Engineer: A phenylalanine on a glycine-rich loop marks this site on CheD, a probable chemoreceptor glutamine deamidase from Methanocella. Our binder is a nanobody, numbered sequentially along its chain.

Target: MGDIAVARNAGILTIIGLGSCVGVALYYPKGRIGGLAHIMLPDSSRSRPGTVMEKYADVGLPTMVDRMKKLGADPIGMTARLVGGASMFKGPAGNGTGVFNIGESNVAACRNCLKAQKIRIAGEEVLGNKGRTMRFDLATGKIVVRYVDGVTLEL

Starting nanobody: QVQLQESGGGSVQPGGSLTLSCAASGYTSGIRQEGWFRQAPGKENEGVAAIVVELEWPTYADSVKGRFTISRDNAKDTVYLRMNSLKPEDTAIYYCASLLYDPRTLLYYNYWGQGTQVTVSS

Predicted structure:
Amino acid sequence: MGDIAVARNAGILTIIGLGSCVGVALYYPKGRIGGLAHIMLPDSSRSRPGTVMEKYADVGLPTMVDRMKKLGADPIGMTARLVGGASMFKGPAGNGTGVFNIGESNVAACRNCLKAQKIRIAGEEVLGNKGRTMRFDLATGKIVVRYVDGVTLEL
Amino acid sequence: QVQLQESGGGSVQPGGSLTLSCAASGYTSGIRQEGWFRQAPGKENEGVAAIVVELEWPTYADSVKGRFTISRDNAKDTVYLRMNSLKPEDTAIYYCASLLYDPRTLLYYNYWGQGTQVTVSS
């Protein structure tokens, strides 16, 4: 699976091993049209040539929306759910780790892009310091998040 | 065993330049982010710059933006911090740091170097 998957009617879309990356699920229930994007970096302004641009929130999310629109989805009728964006670095006591905290930047970028697309965020399981796996069932619109210790939750 | 070795510290006049290096060894596979912290006398540690291995998305503290450049030589497994237009307030011990994330196990690890002194004074 590439960085973006879009489908309709049925199927399970999965991202395994979300650390600082953010999984963005979009669902348009009227047509059971869904998308799942694996966002690794907040924006393409610092990209190097030859990089797969869909890894950046500012490119990947509009691309996913466009693909869903081609299947008949309307952004006003979509909802979004975000998973990931963990802080994977713990510095020495008392330091600021902002330059290392790409997860927070990814979440902020995804939220900003979705707001610009006028897509409502219906749920989030983001930030914190633990890795996650995300499963998105297109038939129901349900998302299950799993942690390494086996704990799961429905988002 | 993961090791980070800094080099390139020293004394310079205000306005001078230095380049720090951090050579890494002993990593297992995984996703890495690397960068630099500094600790000035009487102050808390400050994150200075970081870069995502392979994707190169650099990040800088506001206090160094436009003056410092982080870069990486993937063949040498070495990250660099080029410091231009140095000021007395840049005086600090600079530490190389890294994060290794294994998406298979969902575990992550942080590693630190020993530090290298940078002094900016007349």

Analyst: That residue is the target's Phe89. Every structure and outcome here is computed, not measured.

Engineer: What does the first trial, L99W/N110K, do?

Analyst: Computed binding goes down. In the starting CDR3, Leu99 rests against target Met88 and Phe89, while Asn110 hydrogen-bonds to the backbone of Met88 and Lys90. The variant cannot be placed reliably, so crowding is only a guess.

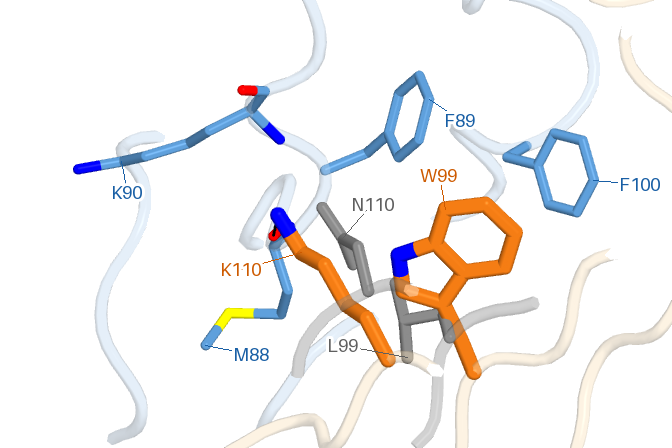
L99W/N110K near target Met88, Phe89 and Lys90, with old side chains gray, new ones orange and target residues blue. Throughout, dashed lines are the polar contacts of just the one model drawn; the text counts only contacts that most of the models share.

Engineer: And E54D/Y101I?

Analyst: It is expected to be a weaker binder. In CDR2, Asp54 gains a backbone hydrogen bond to target Arg48. But CDR3's Tyr101 lies along target Gly17 to Gly19, bonding to their stretch of backbone, and isoleucine keeps no lasting contact.

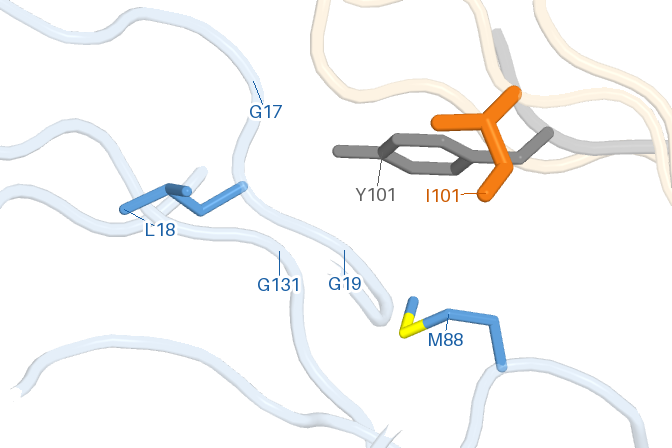
Y101I beside target Gly17, Leu18 and Gly19.

Engineer: What about Q33R/L55F?

Analyst: A predicted gain, making this the working design. In CDR1, Arg33 adds hydrogen bonds to target Ser20 and the Phe100 backbone. In CDR2, Leu55 touches target Leu41, whereas phenylalanine also reaches Met40, Thr51 and Lys55. Either mutation could be responsible.

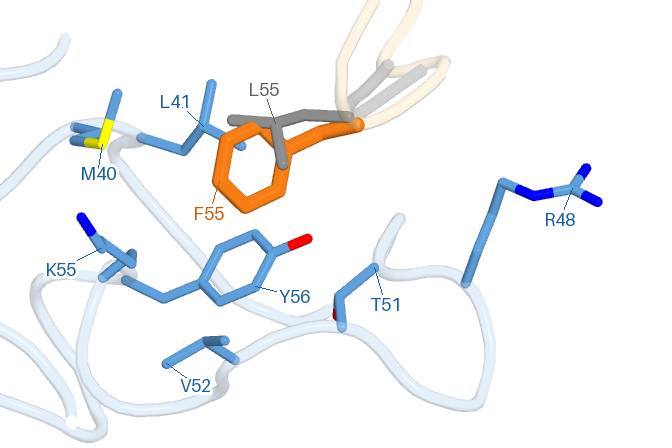
L55F among target Met40, Leu41, Thr51 and Lys55.

Engineer: How does G35S/Y108K fare?

Analyst: It is predicted to diminish binding sharply. CDR1's Gly35 only grazes target Phe100, while CDR3's Tyr108 leans on Met88 and bonds to the Asn129 backbone. With no dependable pose for the variant, the cause stays open.

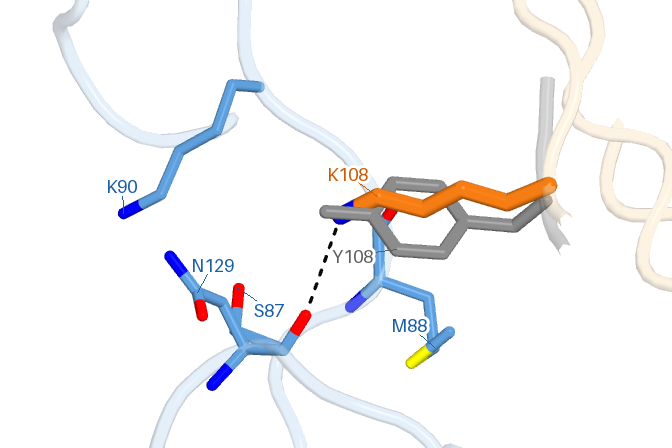
Y108K near target Met88, Lys90 and Asn129.

Engineer: What happens with F55W/P58N?

Analyst: A large predicted loss. Tryptophan keeps target Leu41 and Lys55 but lets go of Met40 and Thr51, while CDR2's Asn58 retains proline's backbone bond to target Arg46. The bigger ring may fit poorly, or the loop may miss proline's rigidity.

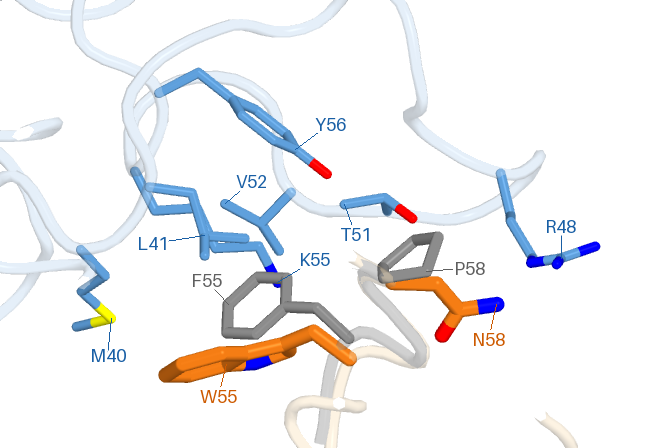
F55W/P58N with target Met40, Leu41, Thr51 and Lys55.

Engineer: And E56Q/Y108D?

Analyst: The pair is expected to reduce affinity. Neutralizing CDR2's Glu56 removes its salt bridge to target Arg48. Asp108 still meets target Met88 but lacks tyrosine's bond to the Asn129 backbone. Both changes plausibly cost something.

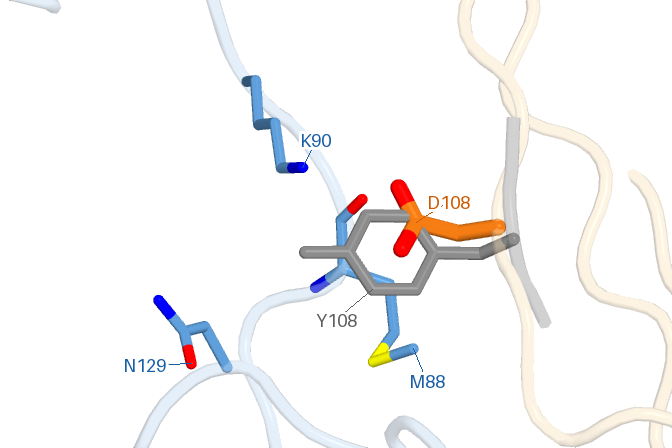
Y108D beside target Met88 and Asn129.

Engineer: What comes of A50E/P103R?

Analyst: Computed binding goes down steeply. CDR2's Ala50 sits against target Val99 and Phe100, and CDR3's Pro103 against Gly17. The variant has no trustworthy placement, though a charge facing that greasy pair could be costly.

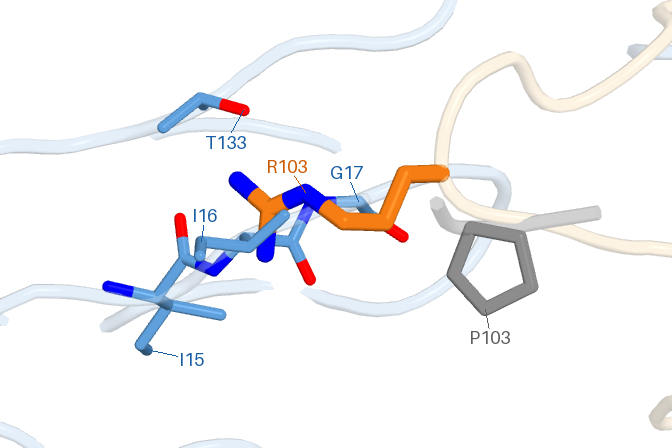
P103R overlaid on the earlier design's pose, near target Ile16 and Gly17.

Engineer: How about R33W/A97Y?

Analyst: It is expected to be a weaker binder. Trp33 keeps target Ile102 but forfeits arginine's hydrogen bonds. CDR3's Tyr97 touches target Phe89 and Phe100, as alanine already does, so the added bulk finds no new partner.

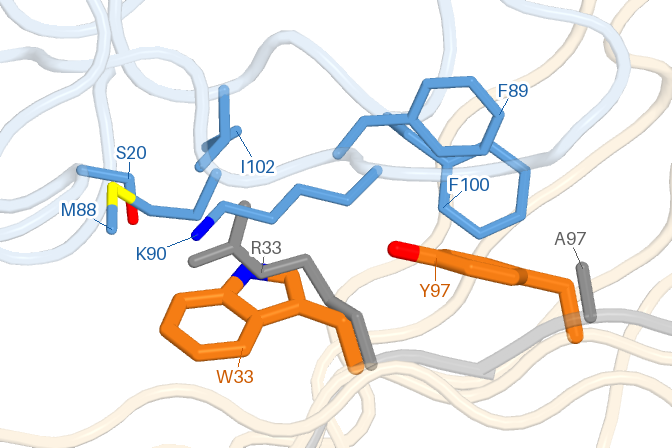
R33W/A97Y around target Ser20, Phe89, Phe100 and Ile102.

Engineer: And R33S/N110S?

Analyst: This is expected to reduce affinity greatly. Ser33 touches target Phe100 without arginine's hydrogen bonds. Ser110 holds the target's Lys90 backbone but releases that of Met88. Perhaps the serines are too short, though the binder's Tyr101 also slips off target Leu18.

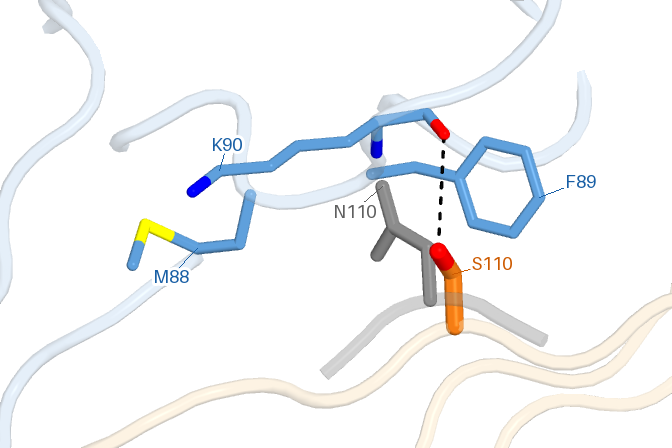
N110S beside target Met88, Phe89 and Lys90.

Engineer: What does R33M/N110L give?

Analyst: A predicted loss. Met33 preserves the packing on target Phe100 and Ile102, and Leu110 that on Phe89, but the hydrogen bonds at both positions vanish. Nonpolar contact apparently does not compensate.

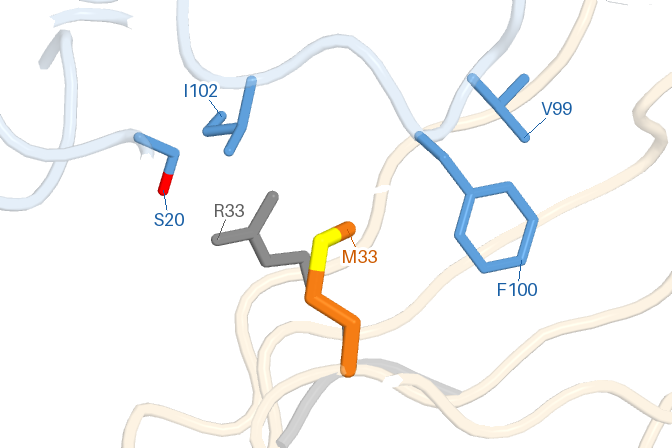
R33M near target Ser20, Phe100 and Ile102.

Engineer: What about I31V/Y101N?

Analyst: Computed binding goes down. CDR1's position 31 has no persistent target contact either way. Asn101, like isoleucine earlier, abandons the target's Gly17 stretch, suggesting that polarity cannot replace tyrosine's reach and flat ring.

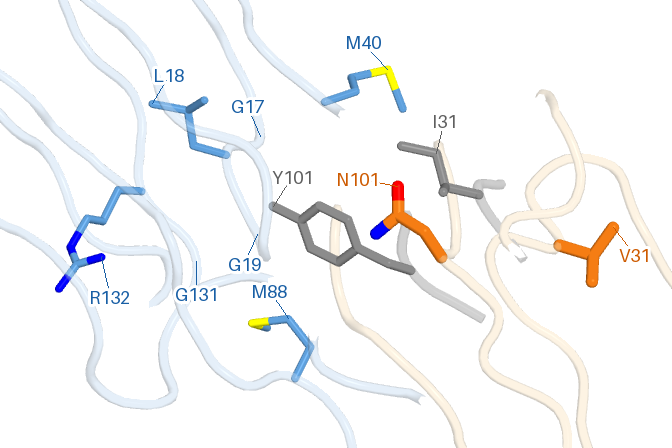
I31V/Y101N with target Gly17, Leu18, Gly19 and Met88.

Engineer: And E34M/T59Y?

Analyst: It is predicted to boost binding and becomes the working design. CDR1's position 34 goes from brushing target Phe100 to brushing Phe89. CDR2's Thr59 touches and bonds to target Val99, whereas tyrosine spreads over Phe100, Asn101 and Ile102. That broader cover may help, but the pose also shifts, bringing the binder's Arg33 onto Phe89, so the credit is uncertain.

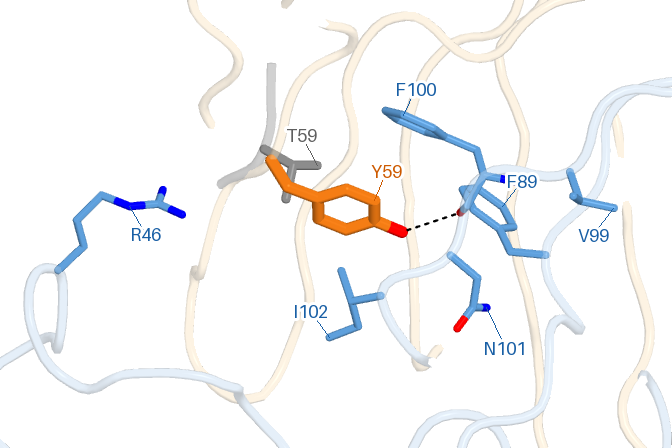
T59Y beside target Val99, Phe100, Asn101 and Ile102.

Engineer: How does E56G/Y101K do?

Analyst: It is expected to be a much weaker binder. Gly56 trades side-chain packing on target Arg48 for a backbone bond. Lys101 bonds to the target's Gly17 backbone, where tyrosine now simply rests, and the binder's Tyr108 loses its bond to Gly19. These exchanges hardly explain so large a drop.

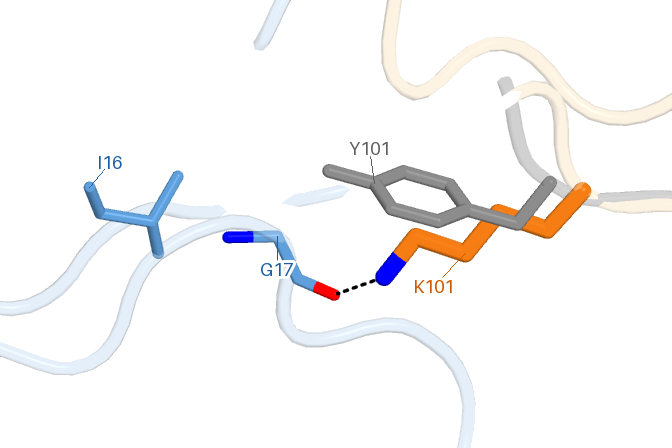
Y101K next to target Ile16 and Gly17.

Engineer: And R33Y/Y108N?

Analyst: A predicted loss. Tyr33 keeps arginine's contacts with target Ser20 and Phe89 and adds Ile102. Asn108 stays on target Met88 but drops tyrosine's bonds to the Gly17 and Gly19 backbone, making it the likelier cause.

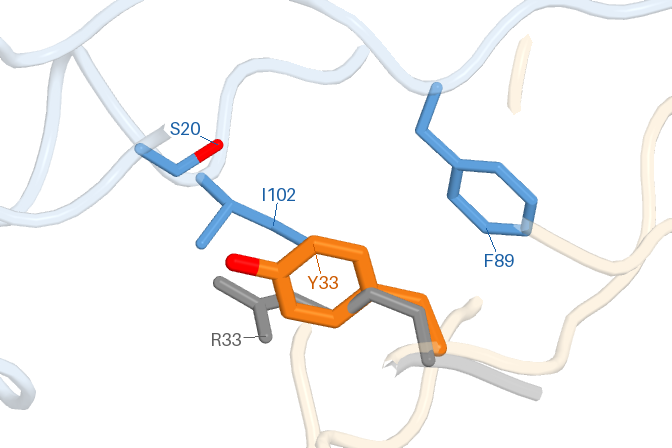
R33Y among target Ser20, Phe89 and Ile102.

Engineer: What about R33Q/W57Y?

Analyst: This is expected to enhance affinity and is carried forward. The restored Gln33 touches target Phe89 without the Ser20 bond, so arginine appears dispensable here. In CDR2, Tyr57 keeps tryptophan's hold on target Leu41 and Pro42 but swaps Arg46 for Tyr56. The smaller ring may sit better, though neither mutation appears alone.

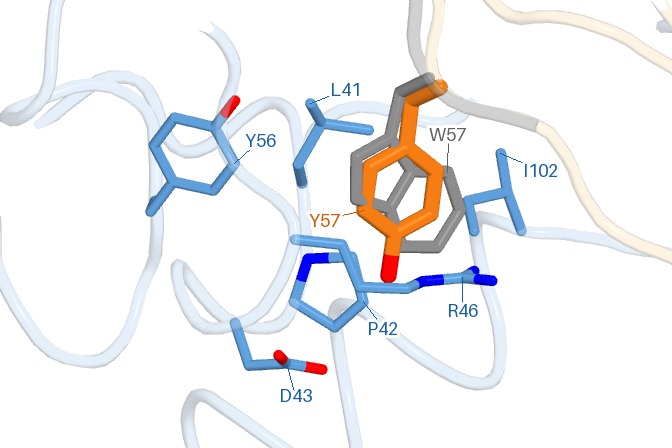
W57Y with target Leu41, Pro42, Arg46 and Tyr56.

Engineer: And F55N/Y59Q?

Analyst: It is predicted to diminish binding. Asn55 hydrogen-bonds to target Tyr56 but loses phenylalanine's contact with Met40 and Lys55. Gln59 still meets target Phe100 and Ile102. Polar amides probably cover these largely hydrophobic patches less well than rings.

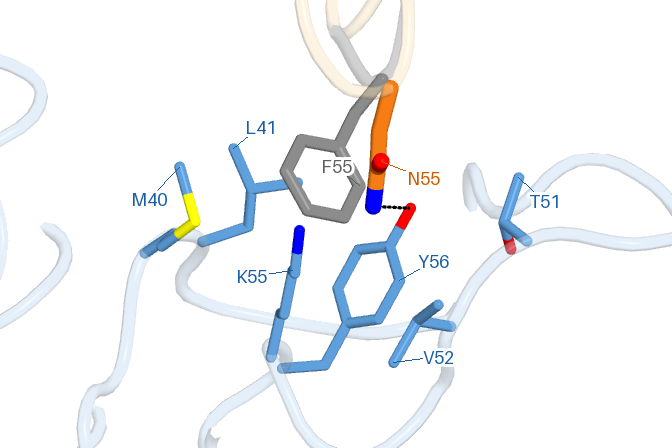
F55N among target Met40, Leu41, Lys55 and Tyr56.

Engineer: Which design is best overall?

Analyst: The one carrying E34M/L55F/W57Y/T59Y, with position 33 back to glutamine. It is expected to be a far stronger binder than the start, and its interface is modelled with confidence.

Final nanobody: QVQLQESGGGSVQPGGSLTLSCAASGYTSGIRQMGWFRQAPGKENEGVAAIVVEFEYPYYADSVKGRFTISRDNAKDTVYLRMNSLKPEDTAIYYCASLLYDPRTLLYYNYWGQGTQVTVSS

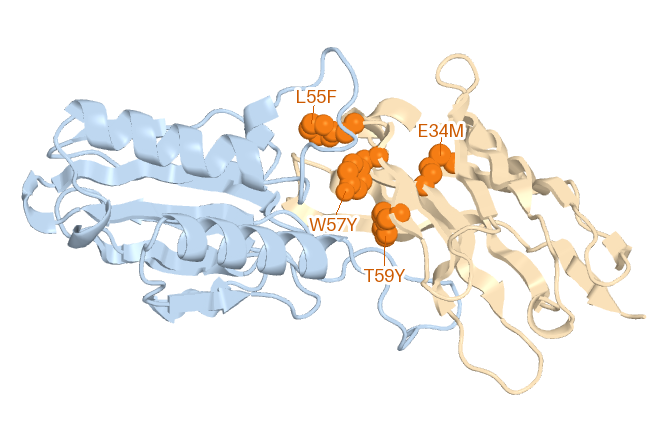
The final complex, with the target pale blue, the binder pale orange and side chains that differ from the start as orange spheres.

Engineer: So what does this target want?

Analyst: The predictions favor aromatic cover from CDR2: Phe55 and Tyr57 around target Leu41 and Tyr56, and Tyr59 over target Phe100 and Ile102. Alongside them, they favor keeping the binder's Glu56 by target Arg48 and its Pro58 by Arg46.

Target Phe89 is surrounded by the binder's Gln33, Phe37, Ala50, Ala97 and Leu99, a mostly nonpolar set. Exposed target backbone suits hydrogen-bonding side chains with enough reach: the binder's Asn110 for Met88 and Lys90, and its Tyr108 for Gly17 and Gly19, with Tyr101 resting nearby.

The predictions disfavor replacing those CDR3 tyrosines or Asn110, enlarging Ala97 or Leu99, putting a charge at position 50, and using tryptophan or asparagine at 55. Since all the mutations come in pairs, each preference remains an inference.